# Antibody Fv variants against L-dopachrome isomerase

Target, L-dopachrome isomerase from Sedentaria: MPQFIINTNVPKAEIPPNMMAEVSELVSKLVGKPETYVATHVLPDQLMTFGGTTGRCALCTLYCIGKIGQEENKRYTAALMEKINRELKIDVDRMYIYYVDQERANVGWNGTTFA

Starting Fv, with the heavy chain (HC) and light chain (LC) each numbered sequentially: VH: EVQLQQSGAELVKPGASVKLSCTASGFTFTSHYIHWVKQRPEQGLEWIGRIYPFPGFLRYDPKFQGKATITADTSSNSAYLQVSSLTSEDTAVYYCARMPESEDDEGYWGQGTSVTVSS VL: DIQMTQTTSSLSASLGDRVTISCRASQDVYKFVNWYQQKPDGTVKLLIYYTNKLQSGVPSRFSGSGSGTDYSLTISNLEQEDVATYFCQQFILSPYTFGGGTKLEIK

Co-folded model of the target and the binder:
Amino acid sequence: MPQFIINTNVPKAEIPPNMMAEVSELVSKLVGKPETYVATHVLPDQLMTFGGTTGRCALCTLYCIGKIGQEENKRYTAALMEKINRELKIDVDRMYIYYVDQERANVGWNGTTFA
Amino acid sequence: EVQLQQSGAELVKPGASVKLSCTASGFTFTSHYIHWVKQRPEQGLEWIGRIYPFPGFLRYDPKFQGKATITADTSSNSAYLQVSSLTSEDTAVYYCARMPESEDDEGYWGQGTSVTVSS
Amino acid sequence: DIQMTQTTSSLSASLGDRVTISCRASQDVYKFVNWYQQKPDGTVKLLIYYTNKLQSGVPSRFSGSGSGTDYSLTISNLEQEDVATYFCQQFILSPYTFGGGTKLEIK
Repeated sequence: MPQFIINTNVPKAEIPPNMMAEVSELVSKLVGKPETYVATHVLPDQLMTFGGTTGRCALCTLYCIGKIGQEENKRYTAALMEKINRELKIDVDRMYIYYVDQERANVGWNGTTFA
Repeated sequence: EVQLQQSGAELVKPGASVKLSCTASGFTFTSHYIHWVKQRPEQGLEWIGRIYPFPGFLRYDPKFQGKATITADTSSNSAYLQVSSLTSEDTAVYYCARMPESEDDEGYWGQGTSVTVSS
Repeated sequence: DIQMTQTTSSLSASLGDRVTISCRASQDVYKFVNWYQQKPDGTVKLLIYYTNKLQSGVPSRFSGSGSGTDYSLTISNLEQEDVATYFCQQFILSPYTFGGGTKLEIK
């Protein structure tokens, strides 16, 4: 159910070894769902620009069934961008996070859906 | 009512291992983390680790890696803490707890198990 | 590791007083802070979770507040049964560290 994807031009070699484990835990805490259902994915070495320049940047998406809304997303953005800044040295004004509130019927897991 | 019932006091020798139990009732055991906490005499609380009972997803404080082993048995609604290679530093009260994991999740503690390591 | 600091290790107050216990985190913990009471007999109970949410069965004279790195527990109208040690805990990232505790005594 929660899925957090980070596309970045940061090289793979510069991704801290514990980053994805810590991001997984952070996502679980923020959305209030057990970490056993959280998936995290970093795609390094991407061809990207932000504001017309090739400096460090990220394009992120958080998918979740529920727990997506105006006030919730503000909290998520503050925490997730601080974490990415700390780990990848990407300025918070060079990231986007898009939030997707998934329908239960449209998420498959363990041979079925969450409908 | 939610309860976490812990096993009785242990008197053990240095170099041995001890396995402590925590039996849950009044809630769905497989839907909540069980945490373990250590408290040495006259000292504060130290978080050891937690388990999500199915499929057994674990996190530990690195200080306790190799010293402590947390397991769960879903058929008996019980979590366990094994402490190995015992020294005087392991003399403590050990608590199991269901702790808040989100803004909507309440917490409950066991009564604690005293472990005394002596020659 | 995120450190939780309770600079006041012990505190004395009178029955009926209002007492505030402070806790500071080494980084933003986004309100993921719990407060626990440990009675002299060793019994531990959750009082407040997620900064300001009251655990079922806890008297309303207990309250919590804070944001960022600064958090507090307030006990209004202090009673004899409130003699205990009070711990904060962050639960945003493991290890879920506790503050050092504040021992409350009645004069």

All structures and effects on binding described here are computational predictions, not measurements.

## LC F91Y

The LC F91Y variant ranks about level with the starting design, which remains the template. Phe and Tyr at this CDR-L3 position make the same backbone hydrogen bond to target Lys29, so the added hydroxyl appears to matter little. LC Tyr30 also gains a hydrogen bond to target Glu82, without evident benefit.

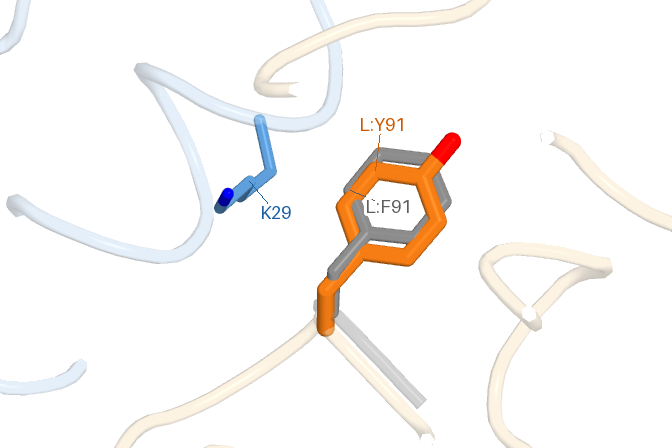
LC F91Y near target Lys29, with the old side chain in gray, the new one in orange and target residues in blue. The close-ups each come from a single predicted structure, whose polar contacts are dashed; a bond that most other predictions lack is treated as absent in the text.

## LC Y96L

LC Y96L ranks lower than the template. In CDR-L3, Tyr96 hydrogen-bonds to target Glu25 and lies against Glu25 and Lys29, whereas Leu keeps no stable contact. A shorter, nonpolar side chain probably has little to offer these charged helix residues.

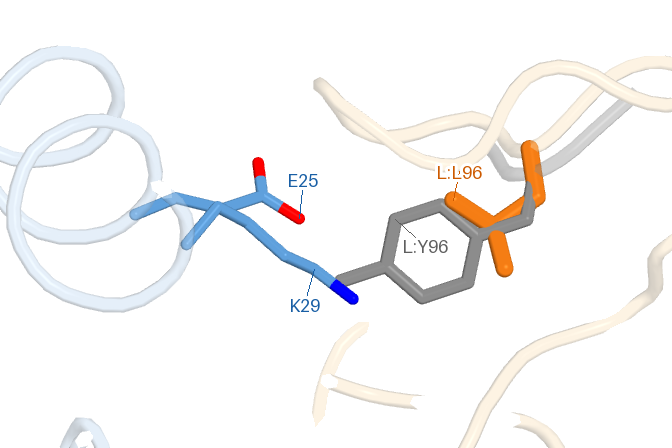
LC Y96L with target Glu25 and Lys29.

## HC E103G and LC I92R

Combining HC E103G with LC I92R gives a far lower rank. In the template, HC Glu103 in CDR-H3 forms a salt bridge with target Arg75, and LC Ile92 in CDR-L3 rests on target Leu26 and Lys29. The variant cannot be placed reliably on the target. Removing the salt bridge or bringing a positive charge near Lys29 could each be harmful, but their effects are not separated.

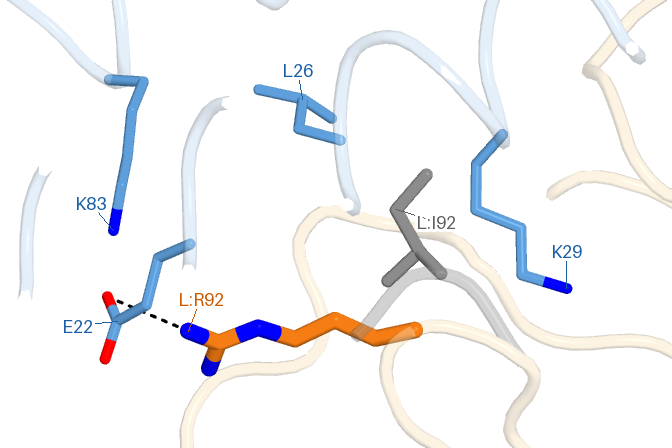
LC I92R with target Glu22, Leu26, Lys29 and Lys83.

## HC Y52R and LC F32E

The variant carrying HC Y52R and LC F32E also ranks far lower, and its binding mode is uncertain. HC Tyr52 in CDR-H2 originally covers target Pro34 and Thr36, while LC Phe32 in CDR-L1 lies on target Lys29 and Leu30. Both mutations exchange an aromatic surface for a charge, which plausibly disrupts packing, although neither can be blamed individually.

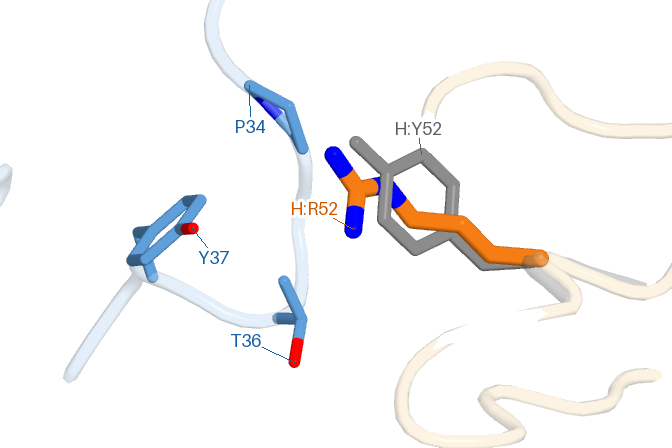
HC Y52R, with the variant superposed on the template's pose, beside target Pro34, Thr36 and Tyr37.

## LC I92V

LC I92V ranks higher and becomes the template. Valine, one carbon smaller, only grazes target Glu25, Leu26 and Lys29, where Ile pressed against the latter two. CDR-L1 gains contacts: LC Tyr30 reaches target Leu26, and LC Asp28 meets target Glu82 despite their like charges. Meanwhile, LC Leu93 leaves target Leu26, LC Tyr96 stops packing against Glu25, and HC Arg59 loses its hydrogen bond to the target Ala21 backbone. The smaller residue may let the light chain settle more favorably against the helices.

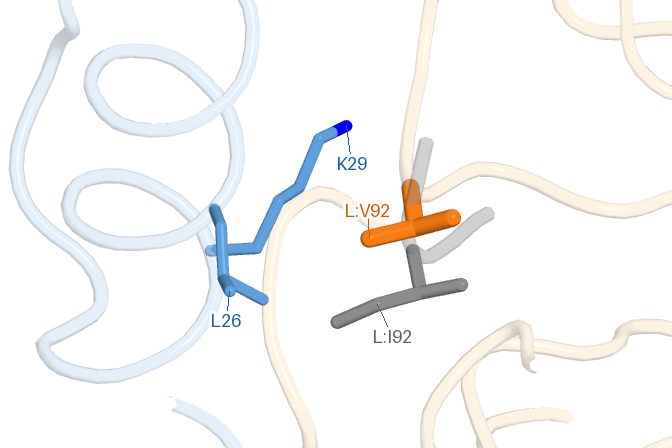
LC I92V with target Leu26 and Lys29.

## HC S102K

With HC S102K, the variant ranks lower. Ser102 in CDR-H3 only skims target Lys29 and Gly32, while Lys lies against Gly32. HC Arg50 gains a salt bridge to target Glu25, but LC Asp28 loses its packing on target Glu82 and LC Tyr30 its hydrogen bond to target Arg86. These losses, or the extra positive charge near Lys29, may account for the drop.

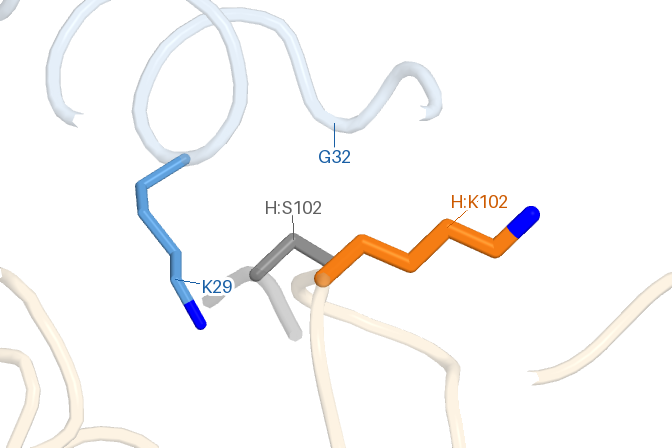
HC S102K with target Lys29 and Gly32.

## LC F91Y in the Val92 background

On the current template, LC F91Y leaves the rank essentially unchanged and is not retained. Either ring lies against target Lys29, and the backbone hydrogen bond to that residue persists. The hydroxyl again seems to contribute nothing.

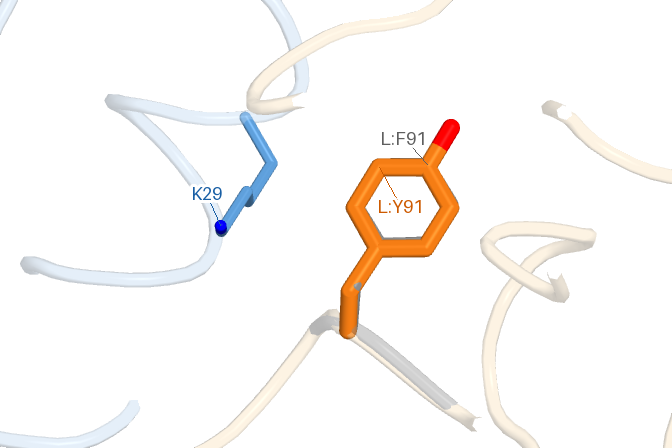
LC F91Y with target Lys29.

## LC F32Y

The LC F32Y mutation ranks lower. Tyr preserves the packing on target Lys29 and Leu30 and adds a hydrogen bond to the Lys29 backbone. LC Tyr96 also gains a hydrogen bond to Lys29, and HC Arg50 a salt bridge to target Glu25. These gains do not explain the result, though burying a hydroxyl may carry a cost.

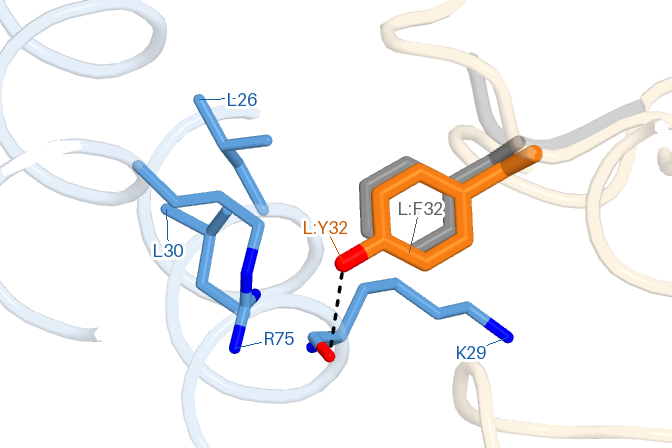
LC F32Y with target Leu26, Lys29, Leu30 and Arg75.

## LC Y30G

LC Y30G ranks far below the template. Tyr30 in CDR-L1 spans two target helices, lying on Leu26, Ala79 and Glu82 and hydrogen-bonding to Glu82 and Arg86. Gly maintains none of this. Added contacts from HC Arg59 to target Ala21, and from LC Tyr96 to target Glu25 and Lys29, apparently cannot replace the ring.

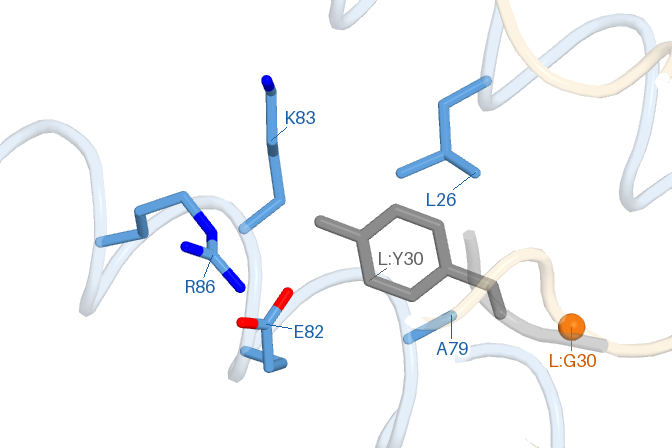
LC Y30G with target Leu26, Ala79, Glu82, Lys83 and Arg86.

## LC Y50L

Introducing LC Y50L lowers the rank. Tyr50 in CDR-L2 makes only glancing contact with target Arg75, and Leu has no persistent contact. So small a change explains little, although the ring may help support neighboring loops.

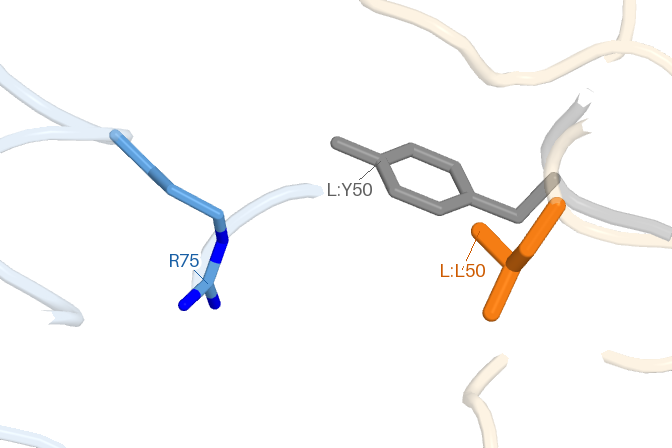
LC Y50L with target Arg75.

## HC R59N

HC R59N ranks about the same as the template and is not carried forward. Arg59 in CDR-H2 packs against target Glu25 and forms salt bridges with Glu25 and Glu35, while Asn merely brushes Glu35. LC Phe91 also loses its packing on target Lys29. The salt bridges may bring little net benefit, as is common when charges must shed water to pair.

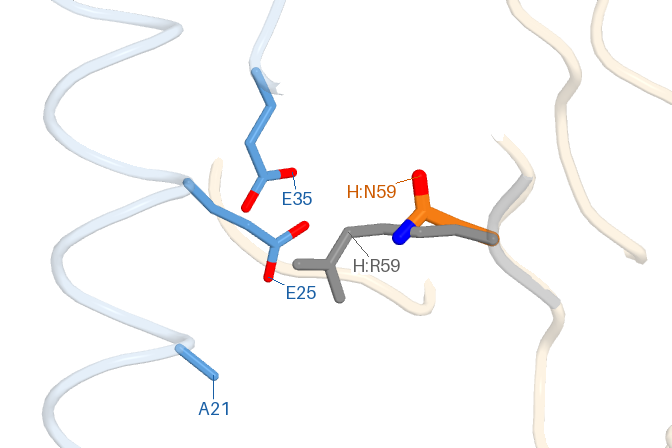
HC R59N with target Ala21, Glu25 and Glu35.

## LC Y30W

For LC Y30W the rank holds steady, and the template keeps Tyr. Trp covers target Ala78, Ala79 and Glu82 but gives up the Leu26 contact and the hydrogen bonds to Glu82 and Arg86. LC Asp28 moves away from Glu82, while HC Arg59 and LC Tyr96 regain contacts with target Ala21 and Glu25, respectively. Taken with the Gly variant, this suggests that aromatic bulk matters more here than the hydroxyl.

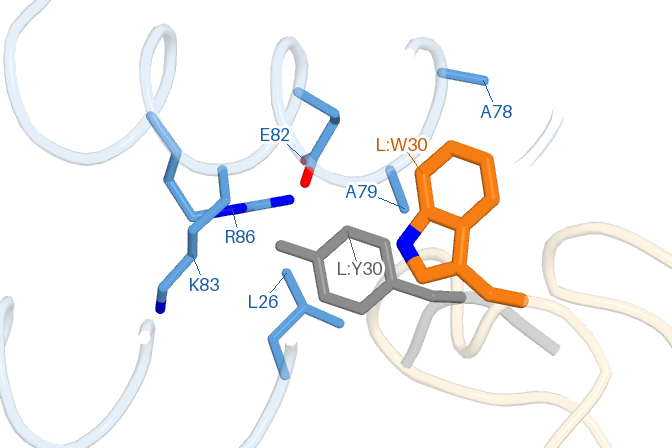
LC Y30W with target Leu26, Ala78, Ala79, Glu82, Lys83 and Arg86.

## HC R50Y

The HC R50Y variant ranks on a par with the template, which is kept. Arg50 in CDR-H2 forms a salt bridge with target Glu35 but sits near the like charge of target Lys29. Tyr only grazes target Glu25 and Glu35, so the lost attraction and relieved repulsion may roughly cancel.

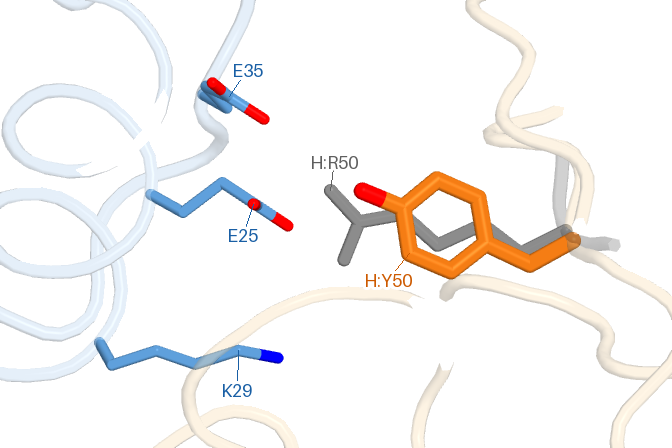
HC R50Y with target Glu25, Lys29 and Glu35.

## HC P55N and LC Y96E

Together, HC P55N and LC Y96E rank higher, and both enter the template. In CDR-H2, Asn55 hydrogen-bonds to target Thr36, which Pro hardly reached. LC Glu96 replaces the tyrosine's hydrogen bond to target Glu25 and packing on Lys29 with a salt bridge to Lys29. HC Arg50 gains a salt bridge to Glu25, and LC Phe91 stops packing against Lys29. Unlike Leu, Glu offers the lysine a complementary charge, but either mutation could be responsible for the improvement.

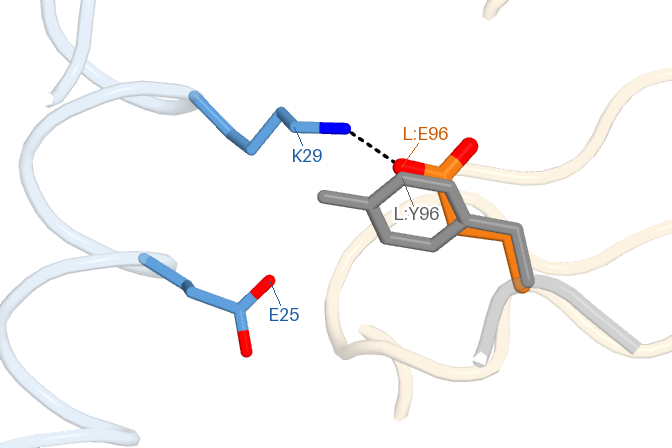
LC Y96E with target Glu25 and Lys29.

## HC R50K

HC R50K ranks higher and is adopted as the template. Lys stays near target Lys29 yet lacks the salt bridges that Arg made with target Glu25 and Glu35. HC Arg59 also loses its salt bridge to Glu25, while HC Glu103 gains packing against target Arg75. The contacts offer no clear explanation; the slimmer lysine may simply fit better alongside the newly introduced LC Glu96.

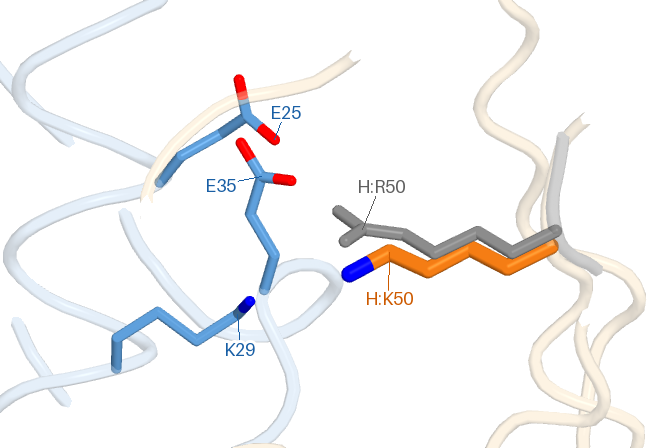
HC R50K with target Glu25, Lys29 and Glu35.

## LC V92Y

The LC V92Y variant ranks far lower. Tyr contacts target Leu26 as Val does, but HC Phe57 loses its packing on target Thr36 and HC Glu103 its packing on Arg75. LC Glu96 comes near the like charge of target Glu25. LC Asp28 leaves the charge of target Glu82 and HC Arg59 regains its hydrogen bond to Ala21, evidently without compensating. The large ring probably shifts the Fv, consistent with the advantage of Val over Ile.

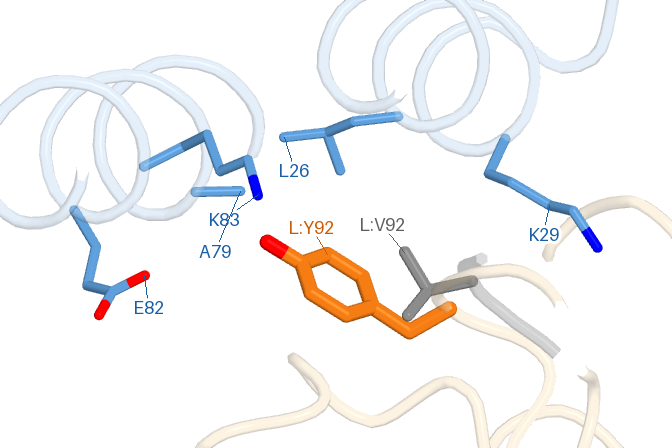
LC V92Y with target Leu26, Lys29, Ala79, Glu82 and Lys83.

## HC F57H and LC F91A

Pairing HC F57H with LC F91A produces no appreciable change in rank, and neither is kept. His57 in CDR-H2 lies on target Glu35 and Thr36 as Phe did, and LC Ala91 retains the backbone hydrogen bond to target Lys29. HC Tyr33 trades its hydrogen bond to the target Glu35 backbone for packing on Pro34. HC Arg59 gains polar contacts with target Ala21 and Glu25, while LC Leu93 leaves Glu25. Both positions appear tolerant, although opposing effects could cancel.

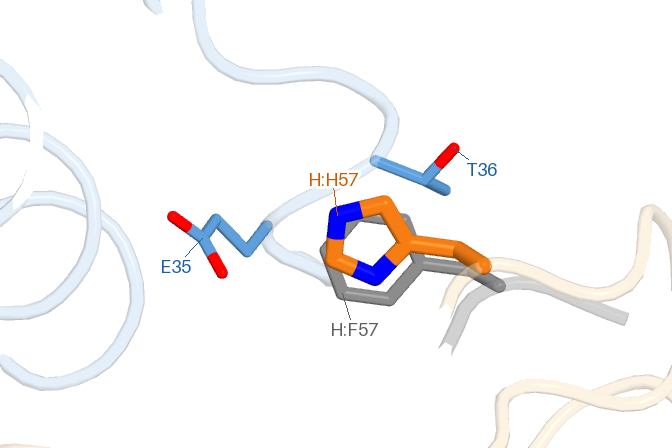
HC F57H with target Glu35 and Thr36.

## Best design and the target's preferences

The best design carries HC R50K, HC P55N, LC I92V and LC Y96E. It ranks far higher than the starting Fv, and its interface is predicted with confidence.

Final sequence: VH: EVQLQQSGAELVKPGASVKLSCTASGFTFTSHYIHWVKQRPEQGLEWIGKIYPFNGFLRYDPKFQGKATITADTSSNSAYLQVSSLTSEDTAVYYCARMPESEDDEGYWGQGTSVTVSS VL: DIQMTQTTSSLSASLGDRVTISCRASQDVYKFVNWYQQKPDGTVKLLIYYTNKLQSGVPSRFSGSGSGTDYSLTISNLEQEDVATYFCQQFVLSPETFGGGTKLEIK

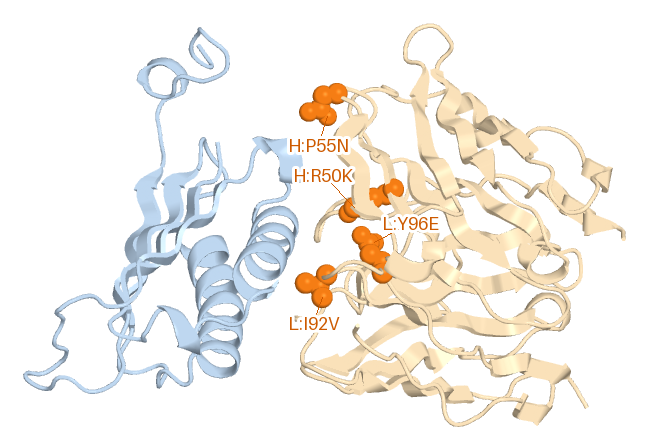
The final complex, with the target in pale blue, the binder in pale orange and side chains that differ from the start as orange spheres.

The predictions favor a binder centered on the target helix bearing Glu25, Leu26 and Lys29. Lys29 pairs with acidic HC Glu101 and LC Glu96, and LC Phe32 covers Lys29 and Leu30. LC Ser94 hydrogen-bonds to Glu25, while a small hydrophobic residue at LC 92 suits Leu26. A large aromatic at LC 30, Tyr or Trp, is favored against target Ala79 and Glu82.

On the flanks, HC Glu103 pairs with target Arg75, and HC Tyr33, Tyr52, Asn55 and Phe57 supply rings and hydrogen bonds to target Pro34 through Thr36. Lys is preferred over Arg at HC 50 in the final background. The side chains at HC 59 and LC 91 appear less important.

The predictions disfavor bulk at LC 92, Gly at LC 30, Tyr at LC 32, Leu at LC 50 or LC 96, and Lys at HC 102. They also argue against charging HC 52 and LC 32 together, or combining Gly at HC 103 with Arg at LC 92. Extra hydrogen bonds and salt bridges do not reliably improve predicted binding at this site.